Q: How does a small protein grip a site where exposed strand backbone needs hydrogen bonds, charged side chains need partners or water, and hydrophobic patches need cover? That is the problem posed by elongation factor 1-beta from Candidatus Woesearchaeota.

The target sequence is: MGVMIVTLRIMPEGVEINLEPIKKRAVEIVTEFGGRGCKAELNEVAFGLKAIMLMFSVDEKLGSTEKLEKKIAAIKGVSSAEVTDLRRAIG

The starting minibinder, of 91 residues, is: SLVFNNYEEFREDAIKRLEDMLERVKDEEDKEVLREVIEELKSEAYSDEEKRKAWASPKGDIIMLMMIKVEENPDYDEDDLKEPIEALKQQ

Computed backbone of the complex, before any changes:
């Protein structure tokens, strides 16, 4: 059965934003969406500014990630959330 | 659900679960595949680039899916692991 690996990049509004509450809330939203096996990492994208990178598995039948992206972008302190990579894992 | 906030959390849990899987697998070729993966995970990766490779690799994806499978079905048997072990052989 098809499993998709999704990578989602979350940009904070500024360098002063605490990323931990955003990360926790984003993981909750991913889980509610049907994501499993969530891996998190912080990537520096500019001097002092870090993005939150989430990687997780979803069943290919779940369809579009647009609702997920919009919900995460609505978190306080988030400027954007977008899928940056989508690939099939096994099957 | 499995959530890892950094590579070390993933690595530690993966080693533990793979060692448990090794105890249940009887096929010697499959056992050797698992031993090789366990040894790779036990090898310390010192560079940020090596950490990203282990975290976001096809092998890492397969390991995560195996961990999800055993988490969702603790009574799994050797047959439940055949497909992902075969996939690891291709990596």
């Amino acid at each position: 059965m098809g499993v998709m690996i999704v990578t989602l990049r979350i940009m904070p509004e500024g360098v002063e934003i605490n990323l931990e509450p955003i990360k926790k809330r984003a993981v909750e939203i991913v889980t509610e969406f049907g994501g499993r096996g969530c891996k998190a990492e912080l990537n520096e994208v500019a001097f002092g500014l870090k993005a939150i990178m989430l990687m997780f598995s979803v069943d290919e039948k779940l369809g579009s990630t647009e609702k997920l992206e919009k919900k995460i972008a609505a978190i306080k302190g988030v400027s954007s959330a977008e899928v940056t990579d989508l690939r099939r894992a096994i099957g | 659900s499995l959530v890892f906030n950094n590579y070390e959390e993933f690595r530690e849990d993966a080693i533990k679960r793979l060692e448990d899987m090794l105890e249940r697998v009887k096929d010697e070729e499959d056992k050797e595949v698992l031993r090789e993966v366990i040894e790779e995970l036990k090898s310390e990766a010192y560079s940020d680039e090596e950490k990203r490779k282990a975290w976001a690799s096809p092998k890492g994806d397969i390991i995560m899916l195996m961990m999800i499978k055993v988490e969702e079905n603790p009574d799994y048997d050797e047959d439940d692991l055949k497909e992902p072990i075969e996939a690891l052989k291709q990596q």

A: Every structure and every effect on binding discussed here is computed rather than measured. The binder's opening loop hydrogen-bonds to the backbone of a target strand at G37, C38 and A40, while its helices meet the surrounding side chains. Each variant is compared with its parent, the best design so far.

Q: What happens with N6→H and M64→D together?

A: Binder N6, in the loop, grazes target A40, and M64, in helix 4, rests on target G37 and K39. The variant is predicted to bind far worse, with no reliable pose. Burying a charge in place of methionine may be costly, but the two mutations are not separated.

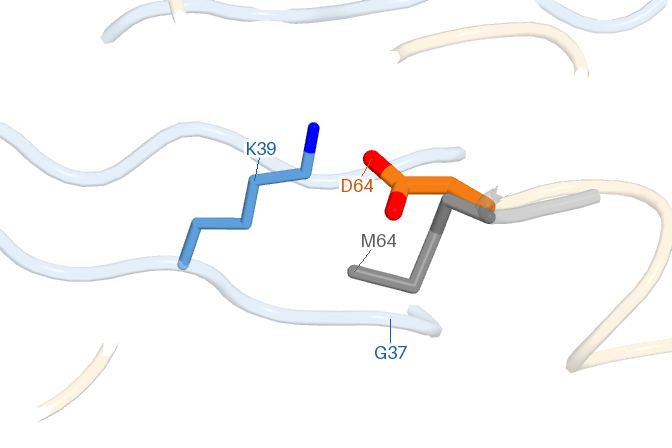
M64→D near target G37 and K39, with the variant laid onto the parent's pose, the old side chain gray, the new one orange and target residues blue. Dashes in these pictures mark polar contacts in a single prediction; only those that persist from model to model count as bonds in the text.

Q: And S1→E with W55→Y?

A: Binder S1 only brushes target T31. W55, in helix 3, lies against target K39 and hydrogen-bonds to it through its own backbone. This pair comes out ahead and becomes the parent. E1 makes no lasting contact, whereas Y55 keeps the K39 interactions, adds packing against target A40, E41 and M55, and hydrogen-bonds to the A40 backbone. A ring with a hydroxyl plausibly suits this partly polar surface, though neither mutation is tested alone.

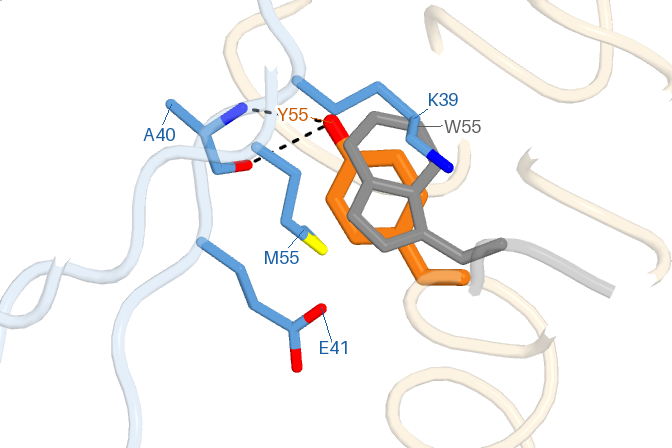
W55→Y with target K39, A40, E41 and M55.

Q: What about A56→G?

A: Binder A56, in helix 3, has only glancing contact with target M55 and R87. Glycine is computed to be strongly unfavorable, and no dependable pose emerges. So little contact is at stake that a loosened helix seems the likelier cause.

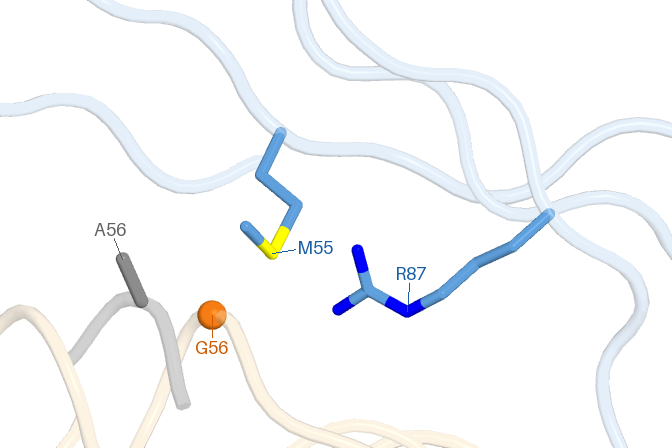
A56→G beside target M55 and R87.

Q: How does R52→S fare?

A: Binder R52, also in helix 3, leans on target E41, forms a salt bridge with it and hydrogen-bonds to target N43. The serine variant is predicted to bind better and is carried forward. S52 simply hydrogen-bonds to E41. The contacts alone do not explain the gain, though a short side chain may cost less to hold in place than a long, flexible one.

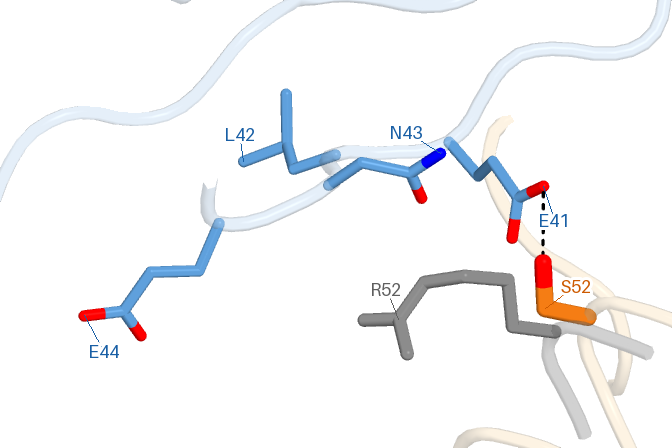
R52→S with target E41, L42, N43 and E44.

Q: What does N5→R do in the binder's loop?

A: N5 lightly touches target K23, A40 and E41. Arginine comes out far behind, leaving the binder's placement uncertain. A long, positive side chain near K23 could repel that lysine and disturb the adjacent backbone pairing.

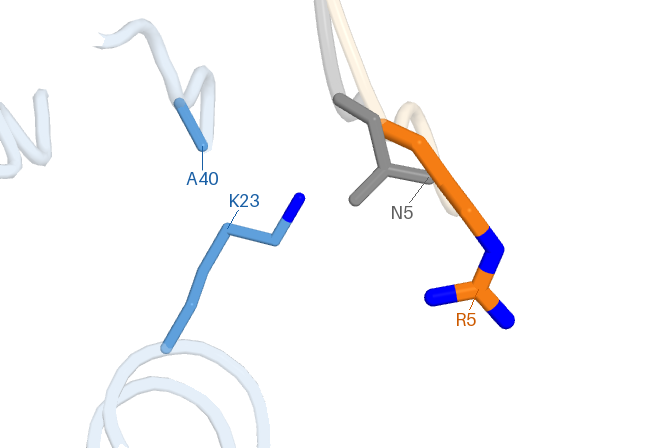
N5→R near target K23 and A40, with the variant laid onto the parent's pose.

Q: And S57→K?

A: Binder S57 just reaches target R87. The mutation is computed to be highly unfavorable, with no trustworthy pose. Repulsion between the new lysine and the target arginine is a reasonable guess.

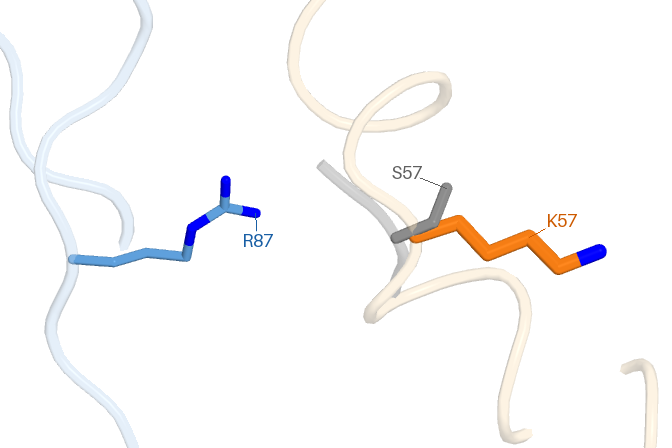
S57→K beside target R87.

Q: What follows from E72→Y?

A: Binder E72, in helix 4, forms a salt bridge with target R36. With tyrosine, the design is predicted to bind much worse and cannot be placed reliably. The neutral ring gives up the charge pairing, which probably helps anchor this end of the helix.

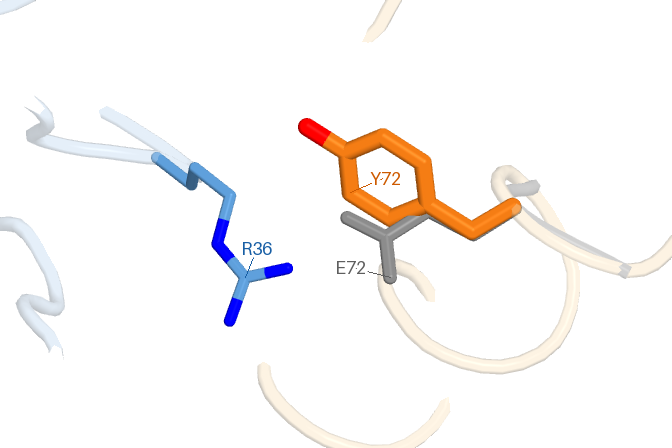
E72→Y near target R36, with the variant laid onto the parent's pose.

Q: How about M64→Y?

A: Binder M64 covers target G37 and K39. This variant falls far behind in the prediction, without a convincing pose. Flexible, nonpolar methionine may fit closely over the glycine in a way that neither a rigid ring nor the earlier aspartate can.

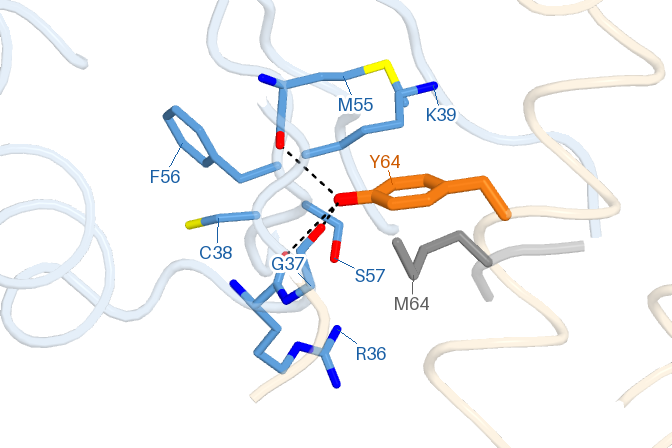
M64→Y with target R36 to K39 and M55 to S57.

Q: What is the effect of G60→A?

A: Binder G60, in helix 4, skims target K39. Alanine is computed to be favorable and joins the parent. It too hardly meets K39, so new contacts do not account for the gain. Alanine favors helices more than glycine does and may steady this one.

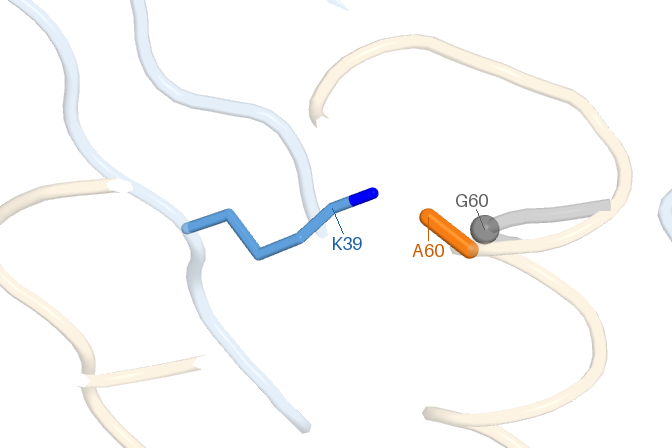
G60→A beside target K39.

Q: And A56→L?

A: In this parent, binder A56 makes slight contact with target M55. The leucine variant is predicted to bind worse. L56 packs against M55 and makes a backbone hydrogen bond to target R87, but binder Y55 loses its own packing on M55. Leucine may crowd its neighbor, while alanine seems to offer both small size and the helical support that glycine lacks.

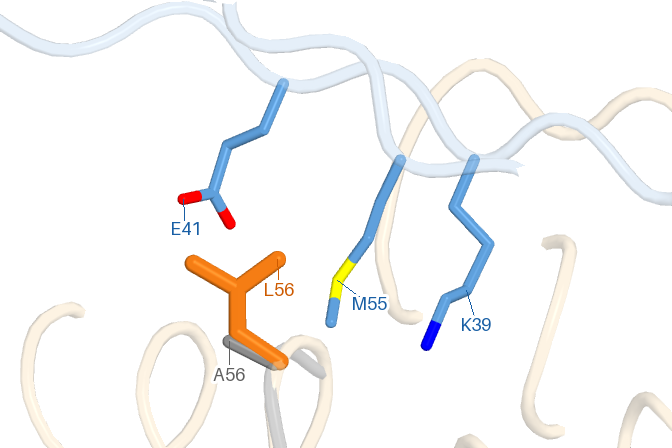
A56→L with target K39, E41 and M55.

Q: What happens with D61→M?

A: Binder D61, in helix 4, sits against target I5 and, in this parent, forms a salt bridge with target K39. Methionine comes out far behind, and no clear pose is found. Although a hydrophobic side chain could suit I5, losing the charge pair probably matters more.

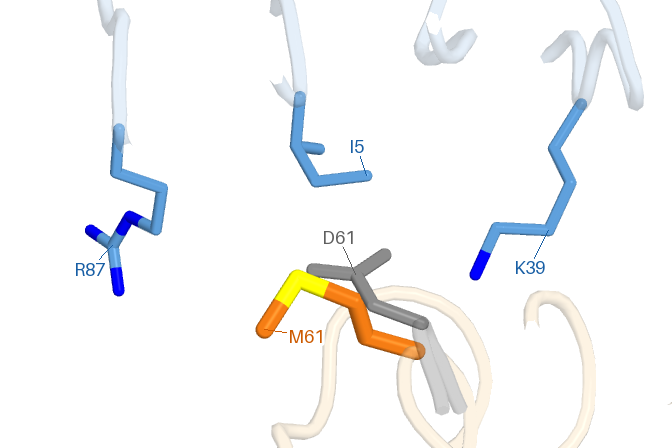
D61→M with target I5, K39 and R87.

Q: What about F4→Y with I68→E?

A: Binder F4 pairs its backbone with those of target C38 and A40, and I68, in helix 4, lies over target R36 and G37. The combination is computed to be very unfavorable. The binder shifts, neither new residue holds a stable contact, and a hydrogen bond that the parent makes from N5 to target K23 disappears. Either an added hydroxyl in the loop or a charge at a packing position could be responsible.

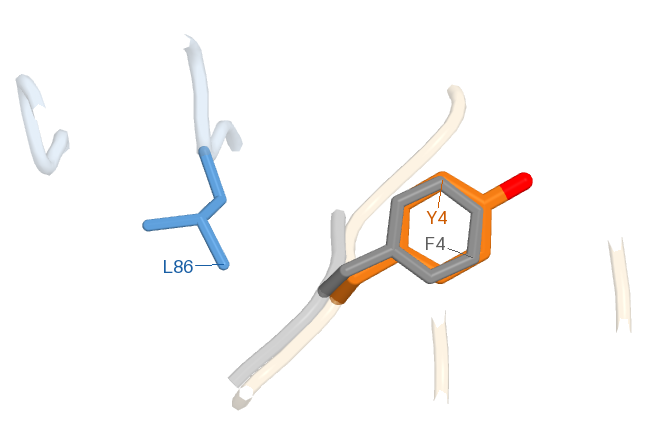
F4→Y with target L86, with the parent binder laid onto the new pose.

Q: How does D61→E fare?

A: The binder's aspartate again starts against target I5, paired with K39. The glutamate variant is predicted to bind far worse. E61 still meets I5 but pairs with target R87 instead. Binder Y55 loses its packing on target M55, and binder L65 and E83 lose theirs on target I90, though E83 picks up target G91. One extra methylene apparently redirects the charge and unsettles the packing around it.

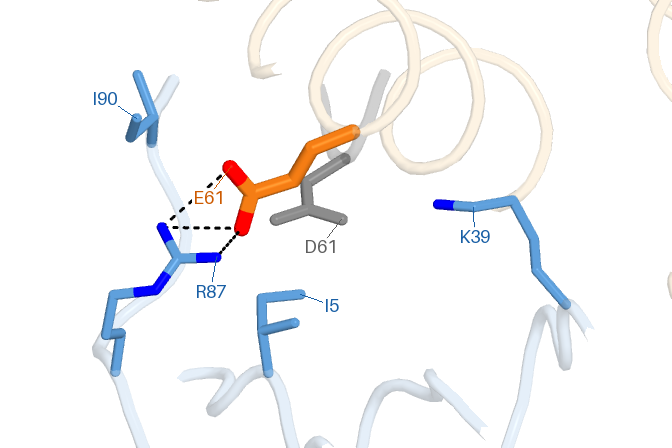
D61→E with target I5, K39, R87 and I90.

Q: And A60→P together with D61→S?

A: Binder A60 grazes target K39, while D61 contacts both that lysine and target I5. This pair comes out far behind, with no credible pose. Proline may distort the helix, and serine cannot form the salt bridge, but their shares of the loss are unknown.

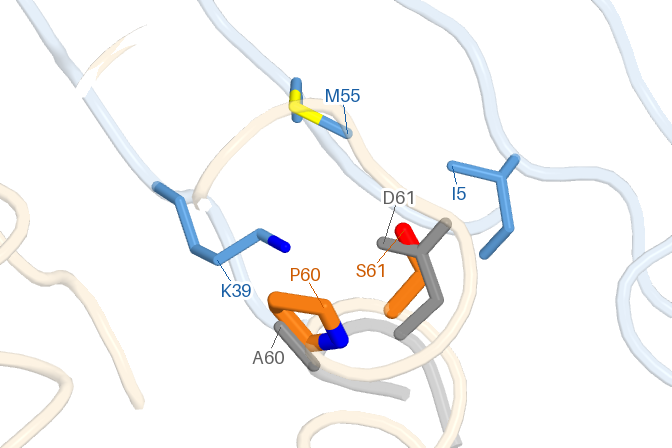
A60→P and D61→S with target I5, K39 and M55.

Q: What does N5→D do?

A: Binder N5 hydrogen-bonds to target K23. Aspartate is predicted to bind about equally well, so the parent keeps asparagine. D5 turns the contact into a salt bridge, whose benefit may be offset by the cost of taking water from the charges. This position seems to accept a short neutral or acidic partner for K23 more readily than arginine.

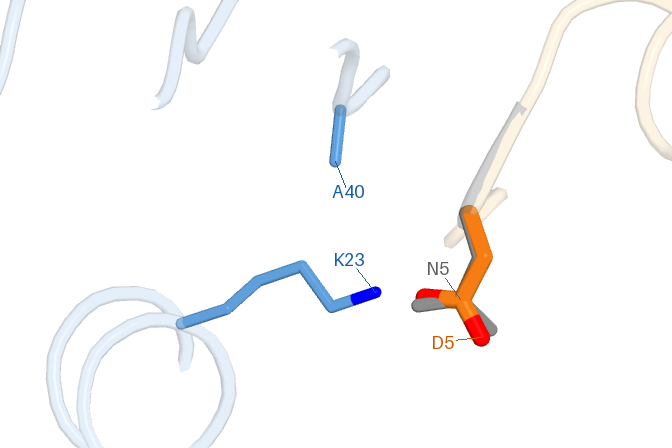
N5→D beside target K23 and A40.

Q: How about S52→R with A60→W?

A: Binder S52 hydrogen-bonds to target E41, and A60 lies at the fringe of target K39. Together the mutations are computed to be strongly unfavorable. R52 scarcely reaches E41, and W60 does no more with K39. Binder A56 gains packing on target M55, but Y55 loses its packing on both M55 and target A40. Added bulk at either position may displace the tyrosine.

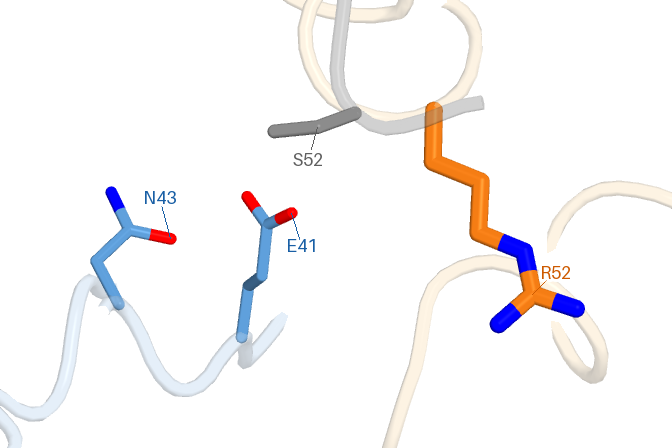
S52→R with target E41 and N43.

Q: What is the effect of D61→W?

A: Binder D61 supplies the packing on target I5 and the salt bridge to K39. With tryptophan, the binder is predicted to bind much worse. W61 spreads across target I5, K39, M55 and F56, but the salt bridge is gone, and binder E83 and A87 come off target I90. Like the other replacements here, it suggests that aspartate's charge and short reach both matter.

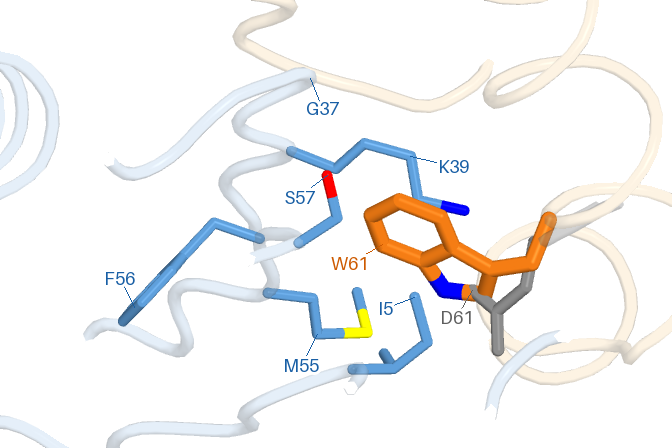
D61→W with target I5, G37, K39, M55, F56 and S57.

Q: And I68→S with E83→M?

A: Binder I68 rests on target R36 and G37, and E83, in helix 5, on target I90. The variant ends up far behind in the prediction, its pose unresolved. Serine may be too small and polar to replace isoleucine, but the methionine could also contribute.

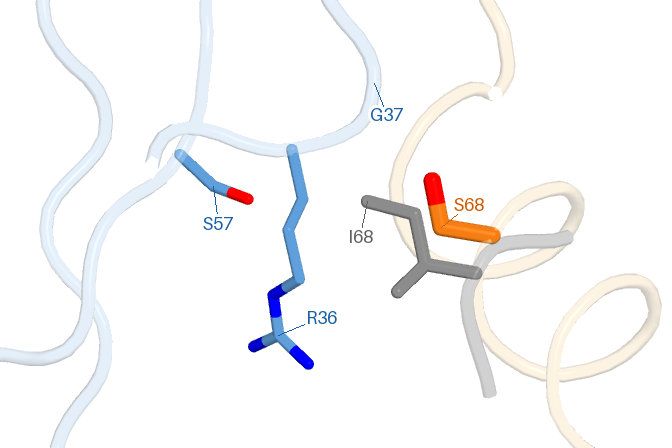
I68→S with target R36, G37 and S57.

Q: Which design is best overall?

A: It carries S1→E, R52→S, W55→Y and G60→A. It is predicted to bind far better than the starting design, with a confidently modelled interface.

Its sequence is: ELVFNNYEEFREDAIKRLEDMLERVKDEEDKEVLREVIEELKSEAYSDEEKSKAYASPKADIIMLMMIKVEENPDYDEDDLKEPIEALKQQ

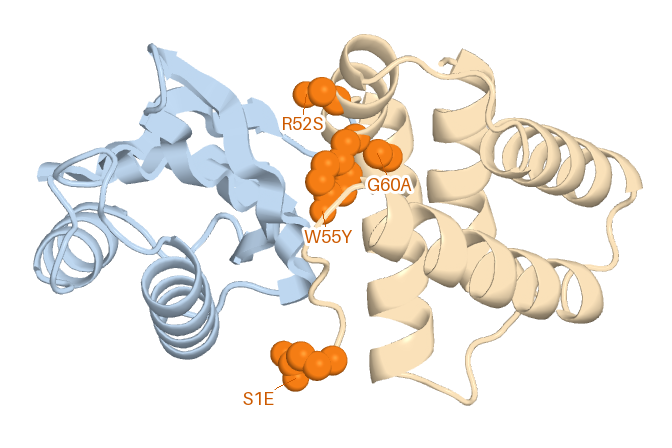
The whole final complex, with the target pale blue, the binder pale orange and the side chains that differ from the start as orange spheres.

Q: So what does this target want from a binder?

A: The predictions favor a loop whose backbone, at binder L2 and F4, pairs with target C38 and A40, with nonpolar helix side chains alongside: M64 and I68 over target R36, G37 and K39, and L65 against target V3, A89 and I90. The best design also places Y55 across target K39 to E41 and M55, and a small hydrogen-bonding serine at 52 beside target E41.

They favor well-placed acids, with binder D61 facing target K39 and E72 facing target R36, while either asparagine or aspartate at binder position 5 serves target K23. At binder positions 56 and 60, they prefer alanine.

They argue against positive charges near target K23 or R87, glycine at binder 56 or 60, tyrosine at 64, and bulk that disturbs Y55. Less certainly, since those mutations come in pairs, they disfavor aspartate at 64 and polar residues at 68. Every replacement tried for D61 comes out far behind, even one that keeps the charge and one that touches more of the target.